A lysine sits just past the end of a short strand in large ribosomal subunit protein bL21m, offering a binder both backbone hydrogen bonding and a positive charge. This mitochondrial protein was the target for a 64-residue minibinder. Nothing was measured in a lab: all structures and effects on binding were computed.

Target: MGQYGRLFAVVHFASRQWKVTSEDLILIGNELDLACGERIRLEKVLLVGADNFTLLGKPLLRKDLVRVEATVIEKTESWPRIIMRFRKRRNFKKKRIVTTPQTVLRINSIEIAPCLL

Starting binder: DEEEEIKKYKEVIKNLGKDEILIINLKYAKYRFKGYEEVEKFAKKVGAEPFFEDDEPYILLEKN

Co-folded model of the target and the binder:
């Protein structure tokens, strides 16, 4: 495998797959029970690679082979949406304004085990 | 040095888990392979499976 450049990974987090590299920002469509500034490890890694190699799991890589660290940057809300429902036998329904919580993570680093270098 | 790389890849295969696959693009290797036969020979020495995609030579490493 030798020397490699910038790593990328595909992680499974918040019911989605994310292709990430160091310093990427990802927007999670829900609130996490974490404080801003808190560092976390994204444990479910499907693959990691660089220009010259790709390491694939079946379906996930072992935790001792790859480490993806992220930091909670911001906890925010989605754009407001108006929800209206129609009823055939009644006048116009009430409007509802809905926002959903969102969390921004920054990918700090992607590391692979030295035994693979 | 080819022998050094073969030894390194054998060590990688030893350290892989049974559910893991490592695919290496040999285009980025120092040594340039002059066709399918050379790639196949190299892969056999390593214990890996060779394949080509878009005219680029690859080897697939997995635990055996």
């Amino acid at each position: 495998m030798g020397q490699y450049g910038r790593l990328f990974a595909v992680v499974h987090f918040a019911s989605r797959q994310w292709k990430v590299t160091s310093e990427d920002l990802i927007l999670i469509g829900n609130e996490l029970d974490l404080a801003c500034g808190e560092r976390i490890r994204l444990e479910k890694v499907l693959l990691v690679g660089a220009d010259n190699f790709t390491l694939l799991g079946k379906p996930l890589l072992r935790k001792d082979l790859v480490r993806v660290e992220a930091t909670v940057i911001e906890k925010t809300e989605s754009w407001p949406r108006i929800i209206m429902r129609f009823r055939k036998r009644r006048n116009f329904k009430k409007k509802r304004i809905v926002t959903t919580p969102q969390t921004v993570l920054r990918i700090n680093s992607i590391e692979i085990a030295p035994c693979l270098l | 040095d080819e022998e050094e790389e073969i030894k390194k890849y054998k060590e990688v295969i030893k350290n892989l888990g049974k559910d893991e696959i490592l695919i290496i693009n040999l285009k980025y290797a120092k040594y340039r392979f002059k066709g399918y036969e050379e790639v196949e020979k190299f892969a056999k020495k390593v214990g890996a499976e060779p394949f080509f995609e878009d005219d680029e030579p690859y080897i697939l490493l997995e635990k055996n």

The binder's first strand paired with that stretch, its Asp19, Ile21, Ile23 and Asn25 making backbone hydrogen bonds to the target's Lys58, Leu56, Thr54 and Asn52. Its first helix reached the target's Arg62, Cys115 and Leu116. Every change below was made to the binder, each time on the best design so far.

The first variant put methionine in place of Ile21, threonine in place of Ile24 and tryptophan in place of Glu62, and predicted affinity fell sharply. Ile21 had rested against the target's Leu56 and Lys58, and Glu62 had formed a salt bridge with that lysine. No reliable bound structure emerged, so losing the bridge was only one possible cause.

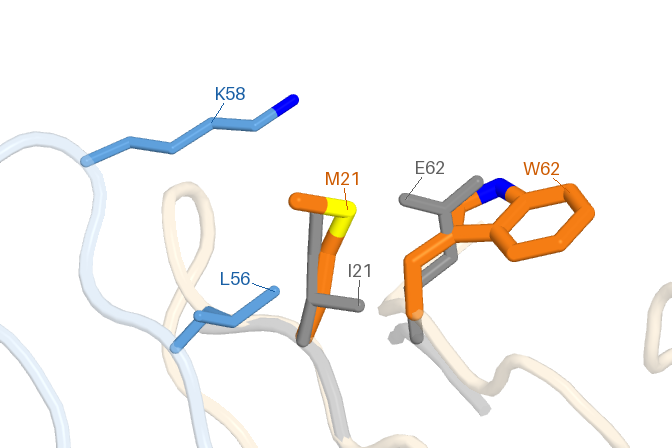
Methionine in place of Ile21 and tryptophan in place of Glu62 near the target's Leu56 and Lys58, with old side chains gray, new ones orange and target residues blue. These views use one predicted model apiece and draw its polar contacts as dashes; the description keeps to bonds found in a majority of the models.

Isoleucine in place of Val12, valine in place of Ile24 and glutamine in place of Glu53 produced a gain in modelled binding, and all were kept. Position 12 still lay against the target's Leu116, while the others made little or no contact, leaving the gain unexplained.

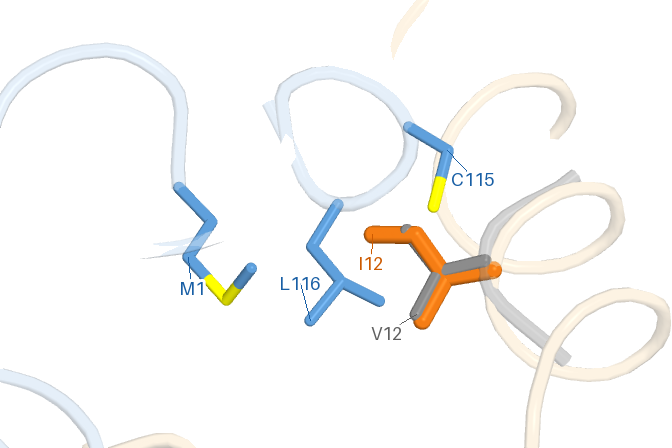
Isoleucine in place of Val12, with the target's Met1, Cys115 and Leu116.

With phenylalanine in place of Glu20, the design was predicted to bind far better and became the best design so far. The glutamate had touched the target's Leu61 and Leu65 and formed a salt bridge and hydrogen bond with its Arg62. The ring instead settled on the target's Leu55, as did the binder's Leu16, while the binder's Tyr9 reached the target's Met1. Covering this greasy surface was apparently worth more than the charge pair.

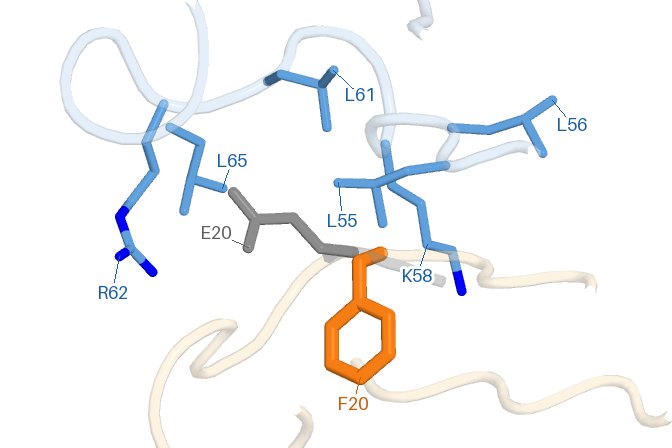
Phenylalanine in place of Glu20, with the target's Leu55, Arg62 and Leu65.

Arginine in place of Lys41 greatly lowered computed affinity. Neither side chain, out on the second helix, made steady contact, so the cause was unclear. The binder did shift, and its first helix lost its hold on the target's Met1 and a hydrogen bond to the target's Arg62.

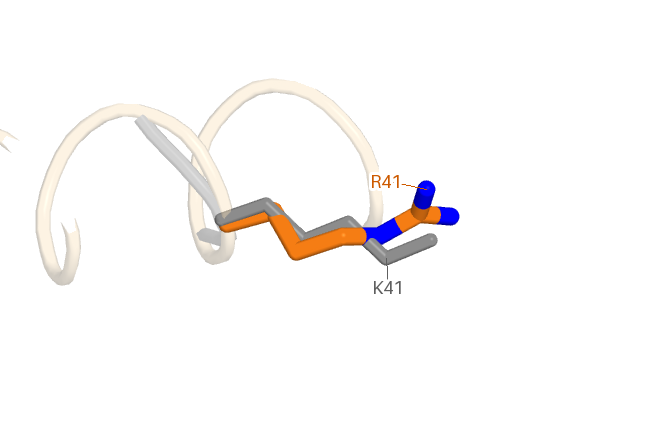
Arginine in place of Lys41, with the old binder laid onto the new pose.

Tyrosine in place of Asn15, methionine in place of Leu22 and glutamine in place of Ile23 brought a large predicted loss in binding. Gln23 preserved the strand pairing, but Tyr15 traded a hydrogen bond to the target's Arg62 for contact with its Leu65. Met22 touched the target's Phe53 and Leu55 without reaching its Met1, as leucine had.

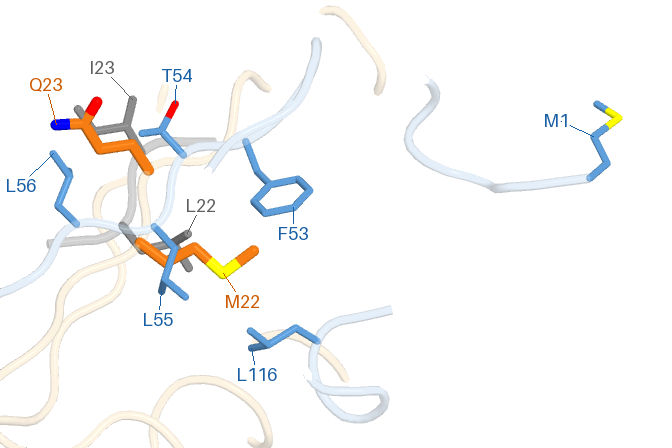
Methionine in place of Leu22 and glutamine in place of Ile23, with the target's Met1 and Phe53 through Leu56.

With serine in place of Ala29, the design was expected to bind far worse. This loop position had no lasting contact before or after. The first helix again left the target's Met1, though nothing local explained why.

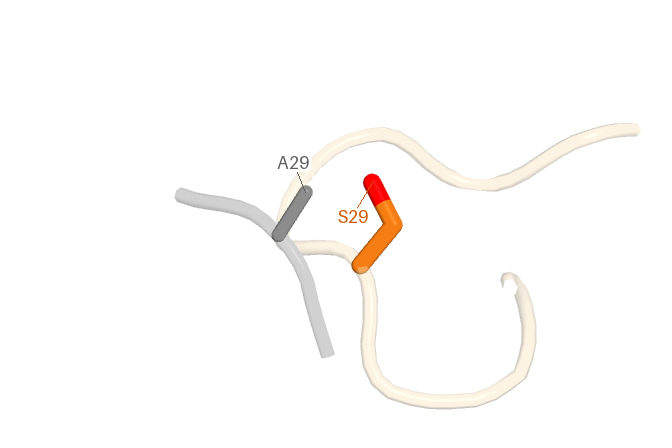
Serine in place of Ala29 on the binder.

Methionine in place of Asn15, aspartate in place of Leu16 and histidine in place of Asn25 cut predicted affinity steeply. His25 kept the contacts with the target's Asn52, but the binder shifted and both helix positions lost their grip. Leu16 had nestled among the target's Leu55, Leu65 and Leu116, probably a poor home for a charge.

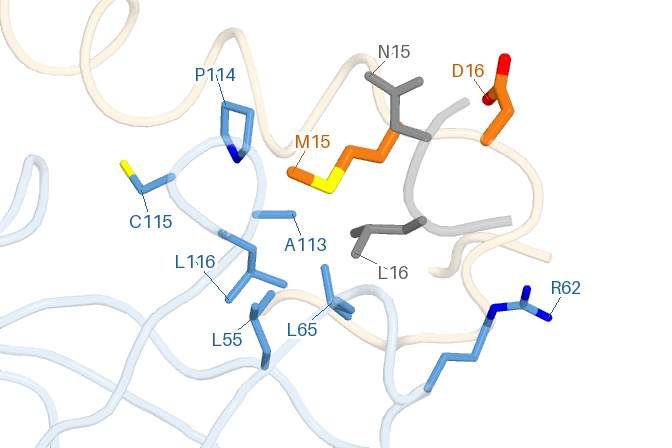
Methionine in place of Asn15 and aspartate in place of Leu16, with the target's Leu55, Leu65, Cys115 and Leu116.

Serine in place of Asp19, glutamate in place of Ile23 and glutamate in place of Asn64 produced a loss in computed binding. Both strand positions kept their backbone bonds, and position 64 exchanged a hydrogen bond with the target's Lys58 for a salt bridge. Apart from the binder's Tyr9 leaving the target's Met1, the contacts offered little explanation.

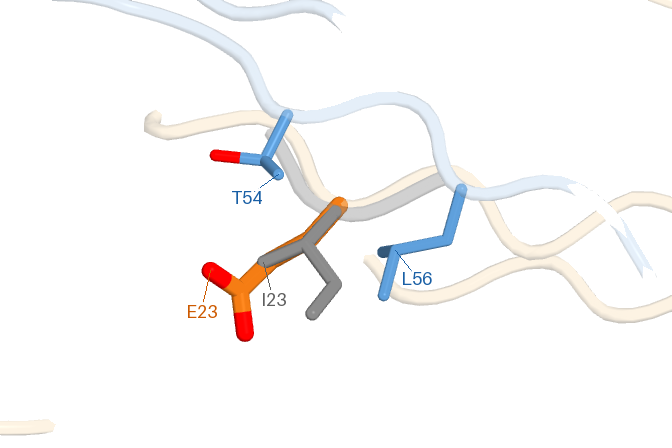
Glutamate in place of Ile23, with the target's Thr54 and Leu56.

Arginine in place of Glu62 was predicted to make the design bind far worse. The salt bridge from the binder's third strand to the target's Lys58 vanished, and the arginine found no steady partner. That lysine seems to favor an opposite charge here.

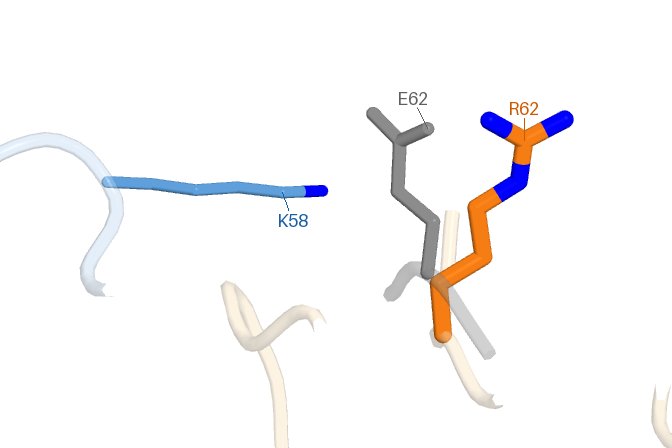
Arginine in place of the binder's Glu62, with the target's Lys58.

Asparagine in place of Leu16 sharply reduced modelled affinity. The polar amide lost the target's Leu55 and only grazed its Leu65 and Leu116. Together with the earlier aspartate, this suggested that the leucine cluster needs a hydrophobic partner.

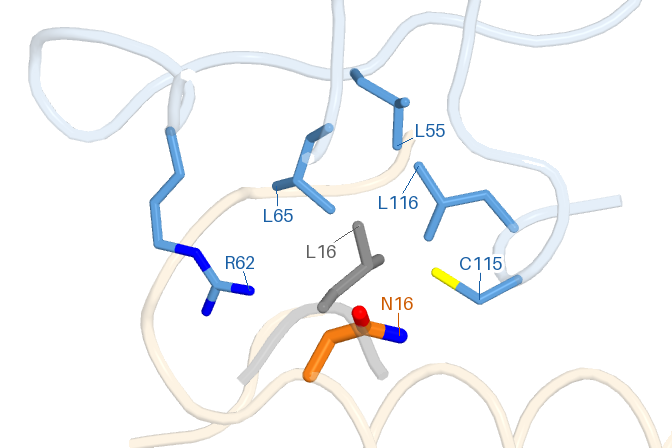
Asparagine in place of Leu16, with the target's Leu55, Leu65 and Leu116.

Serine in place of Gly17, threonine in place of Asp19 and threonine in place of Tyr28 caused a large loss in predicted binding. Ser17 made no steady contact, and Thr19 kept the backbone bond to the target's Lys58. Tyr28 had covered the target's Asp51 and Asn52, whereas threonine, perhaps too short, only brushed the latter.

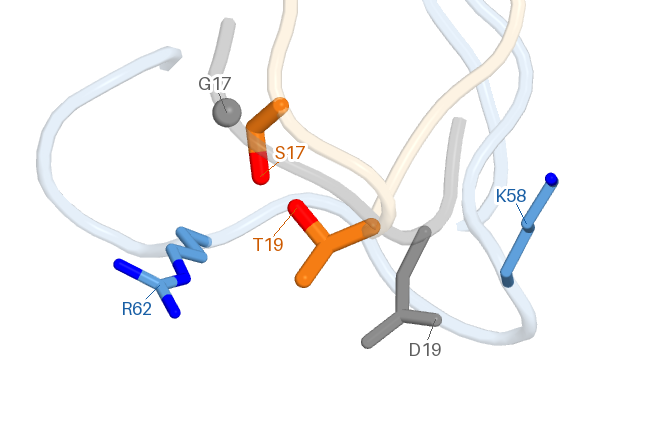
Threonine in place of Asp19 and serine in place of Gly17, with the target's Lys58 and Arg62.

With leucine in place of Glu2, threonine in place of Asn15 and arginine in place of Lys41, the design was expected to bind better, and all three were carried forward. Only Thr15 touched the target, keeping asparagine's contact with Cys115 and backbone hydrogen bond to Arg62 there. The contacts did not explain the gain. Arg41 had fared badly alone, so its effect may depend on the surrounding sequence.

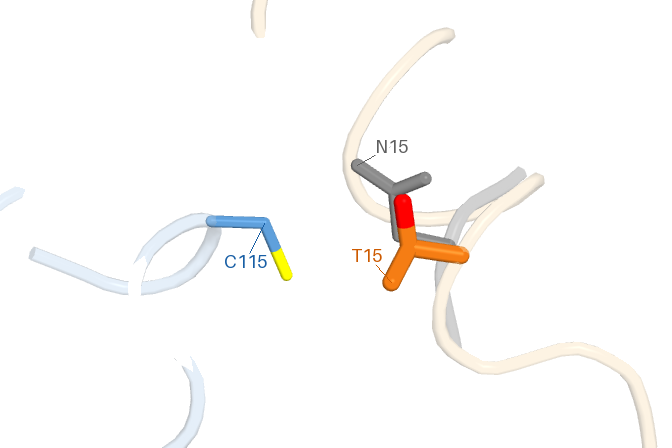
Threonine in place of Asn15, with the target's Cys115.

Histidine in place of Tyr9, glutamate in place of Asp19 and leucine in place of Ile23 greatly lowered predicted affinity. Tyr9 had leaned on the target's Met1, and the other two had paired with its backbone. The variant could not be placed with confidence, so no single change could be blamed.

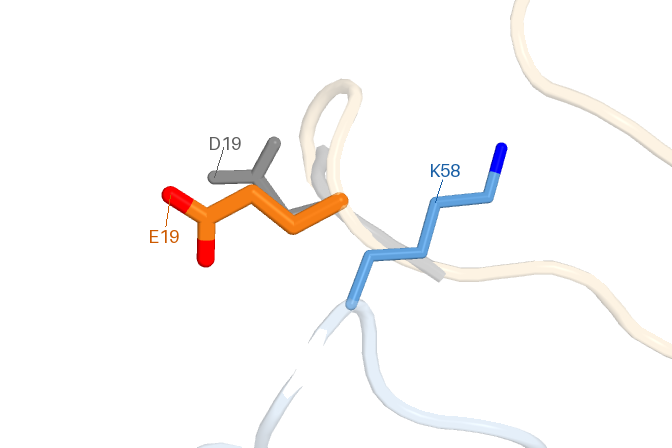
Glutamate in place of Asp19, with the target's Lys58.

Glutamine in place of Thr15, aspartate in place of Phe20 and tyrosine in place of Val24 produced a heavy loss in modelled binding. Gln15 lost the bond to the target's Arg62, and Tyr24 met the target's Phe53 and Leu116 instead of its Met1. Asp20 scarcely reached the target's Leu55, consistent with a preference for a nonpolar residue there.

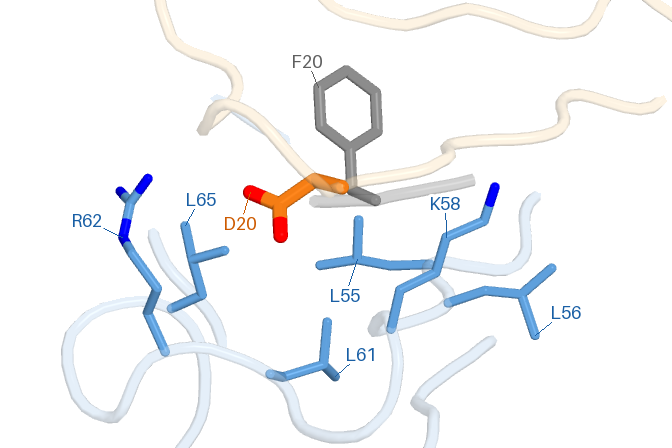
Aspartate in place of Phe20, with the target's Leu55, Leu61 and Leu65.

A variant with lysine in place of Phe20, glutamine in place of Asn25 and tryptophan in place of Lys63 was predicted to bind far worse. Lys20 still touched the target's Leu55 but brought a possibly repulsive charge near its Arg62. Gln25 kept only the backbone bond to the target's Asn52, and position 63 stayed peripheral.

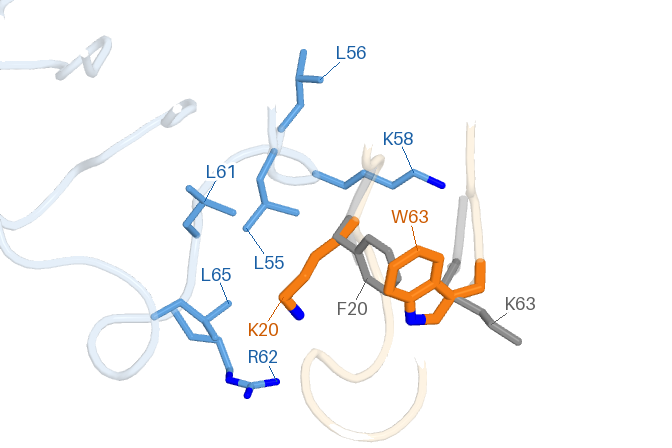
Lysine in place of Phe20 and tryptophan in place of Lys63, with the target's Leu55, Lys58 and Arg62.

Arginine in place of Lys8, methionine in place of Leu22 and histidine in place of Tyr28 sent computed affinity far down. Position 8 remained marginal, while His28 lost tyrosine's contacts with the target's Tyr4 and Asp51. Met22 again missed the target's Met1, as now did the binder's Tyr9, Ile12 and Val24, suggesting a loosened hydrophobic cluster.

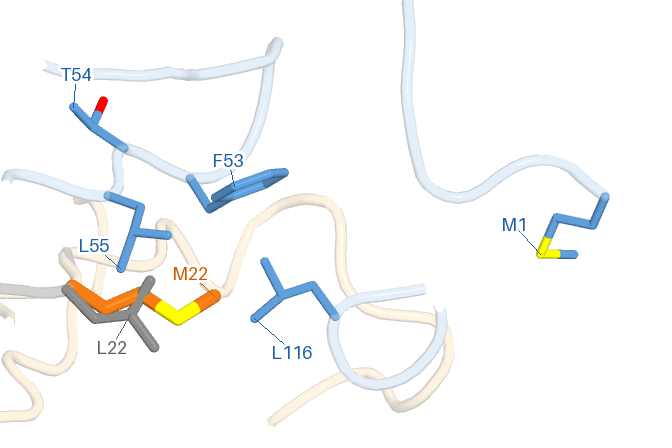
Methionine in place of Leu22, with the target's Met1, Phe53 and Leu55.

Leucine in place of Gly17 brought a large predicted loss in binding. Both residues only skimmed the target, but the binder's Ile12, Thr15 and Leu16 lost contact with the target's Met1, Cys115 and Leu55, respectively. Glycine may permit a turn that seats the helix.

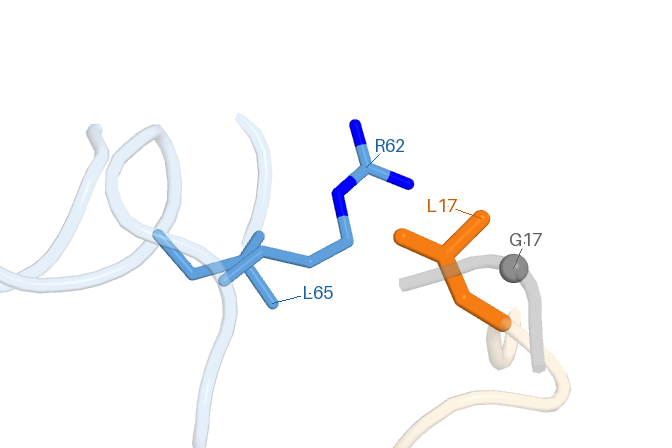
Leucine in place of Gly17, with the target's Arg62 and Leu65.

The best design overall carried Leu2, Ile12, Thr15, Phe20, Val24, Arg41 and Gln53. It was predicted to bind far better than the start, through a confidently modelled interface.

Final binder: DLEEEIKKYKEIIKTLGKDFILIVNLKYAKYRFKGYEEVERFAKKVGAEPFFQDDEPYILLEKN

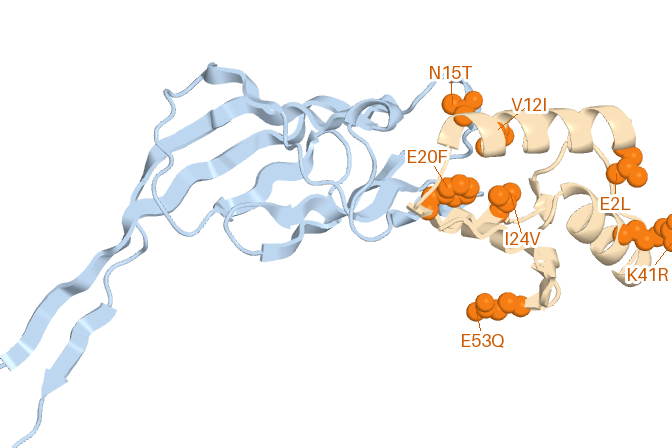
The final complex, with the target pale blue, the binder pale orange and side chains that differ from the start as orange spheres.

The predictions favored a binder whose residues 19 to 25 pair with the target's backbone from Asn52 to Lys58, backed by hydrophobic side chains. Phenylalanine at 20 and leucines at 16 and 22 covered the target's Leu55, while the binder's Tyr9, Ile12, Leu22 and Val24 gathered around the target's Met1. At the edges, they favored an acid at 62 facing the target's Lys58, glycine at 17 and, less certainly, tyrosine at 28 and a small polar residue at 15. They argued against charged or polar residues at 16, charges at 20, a positive charge at 62 and bulk at 17. Backbone pairing alone was not enough, since several variants that kept it still lost predicted affinity.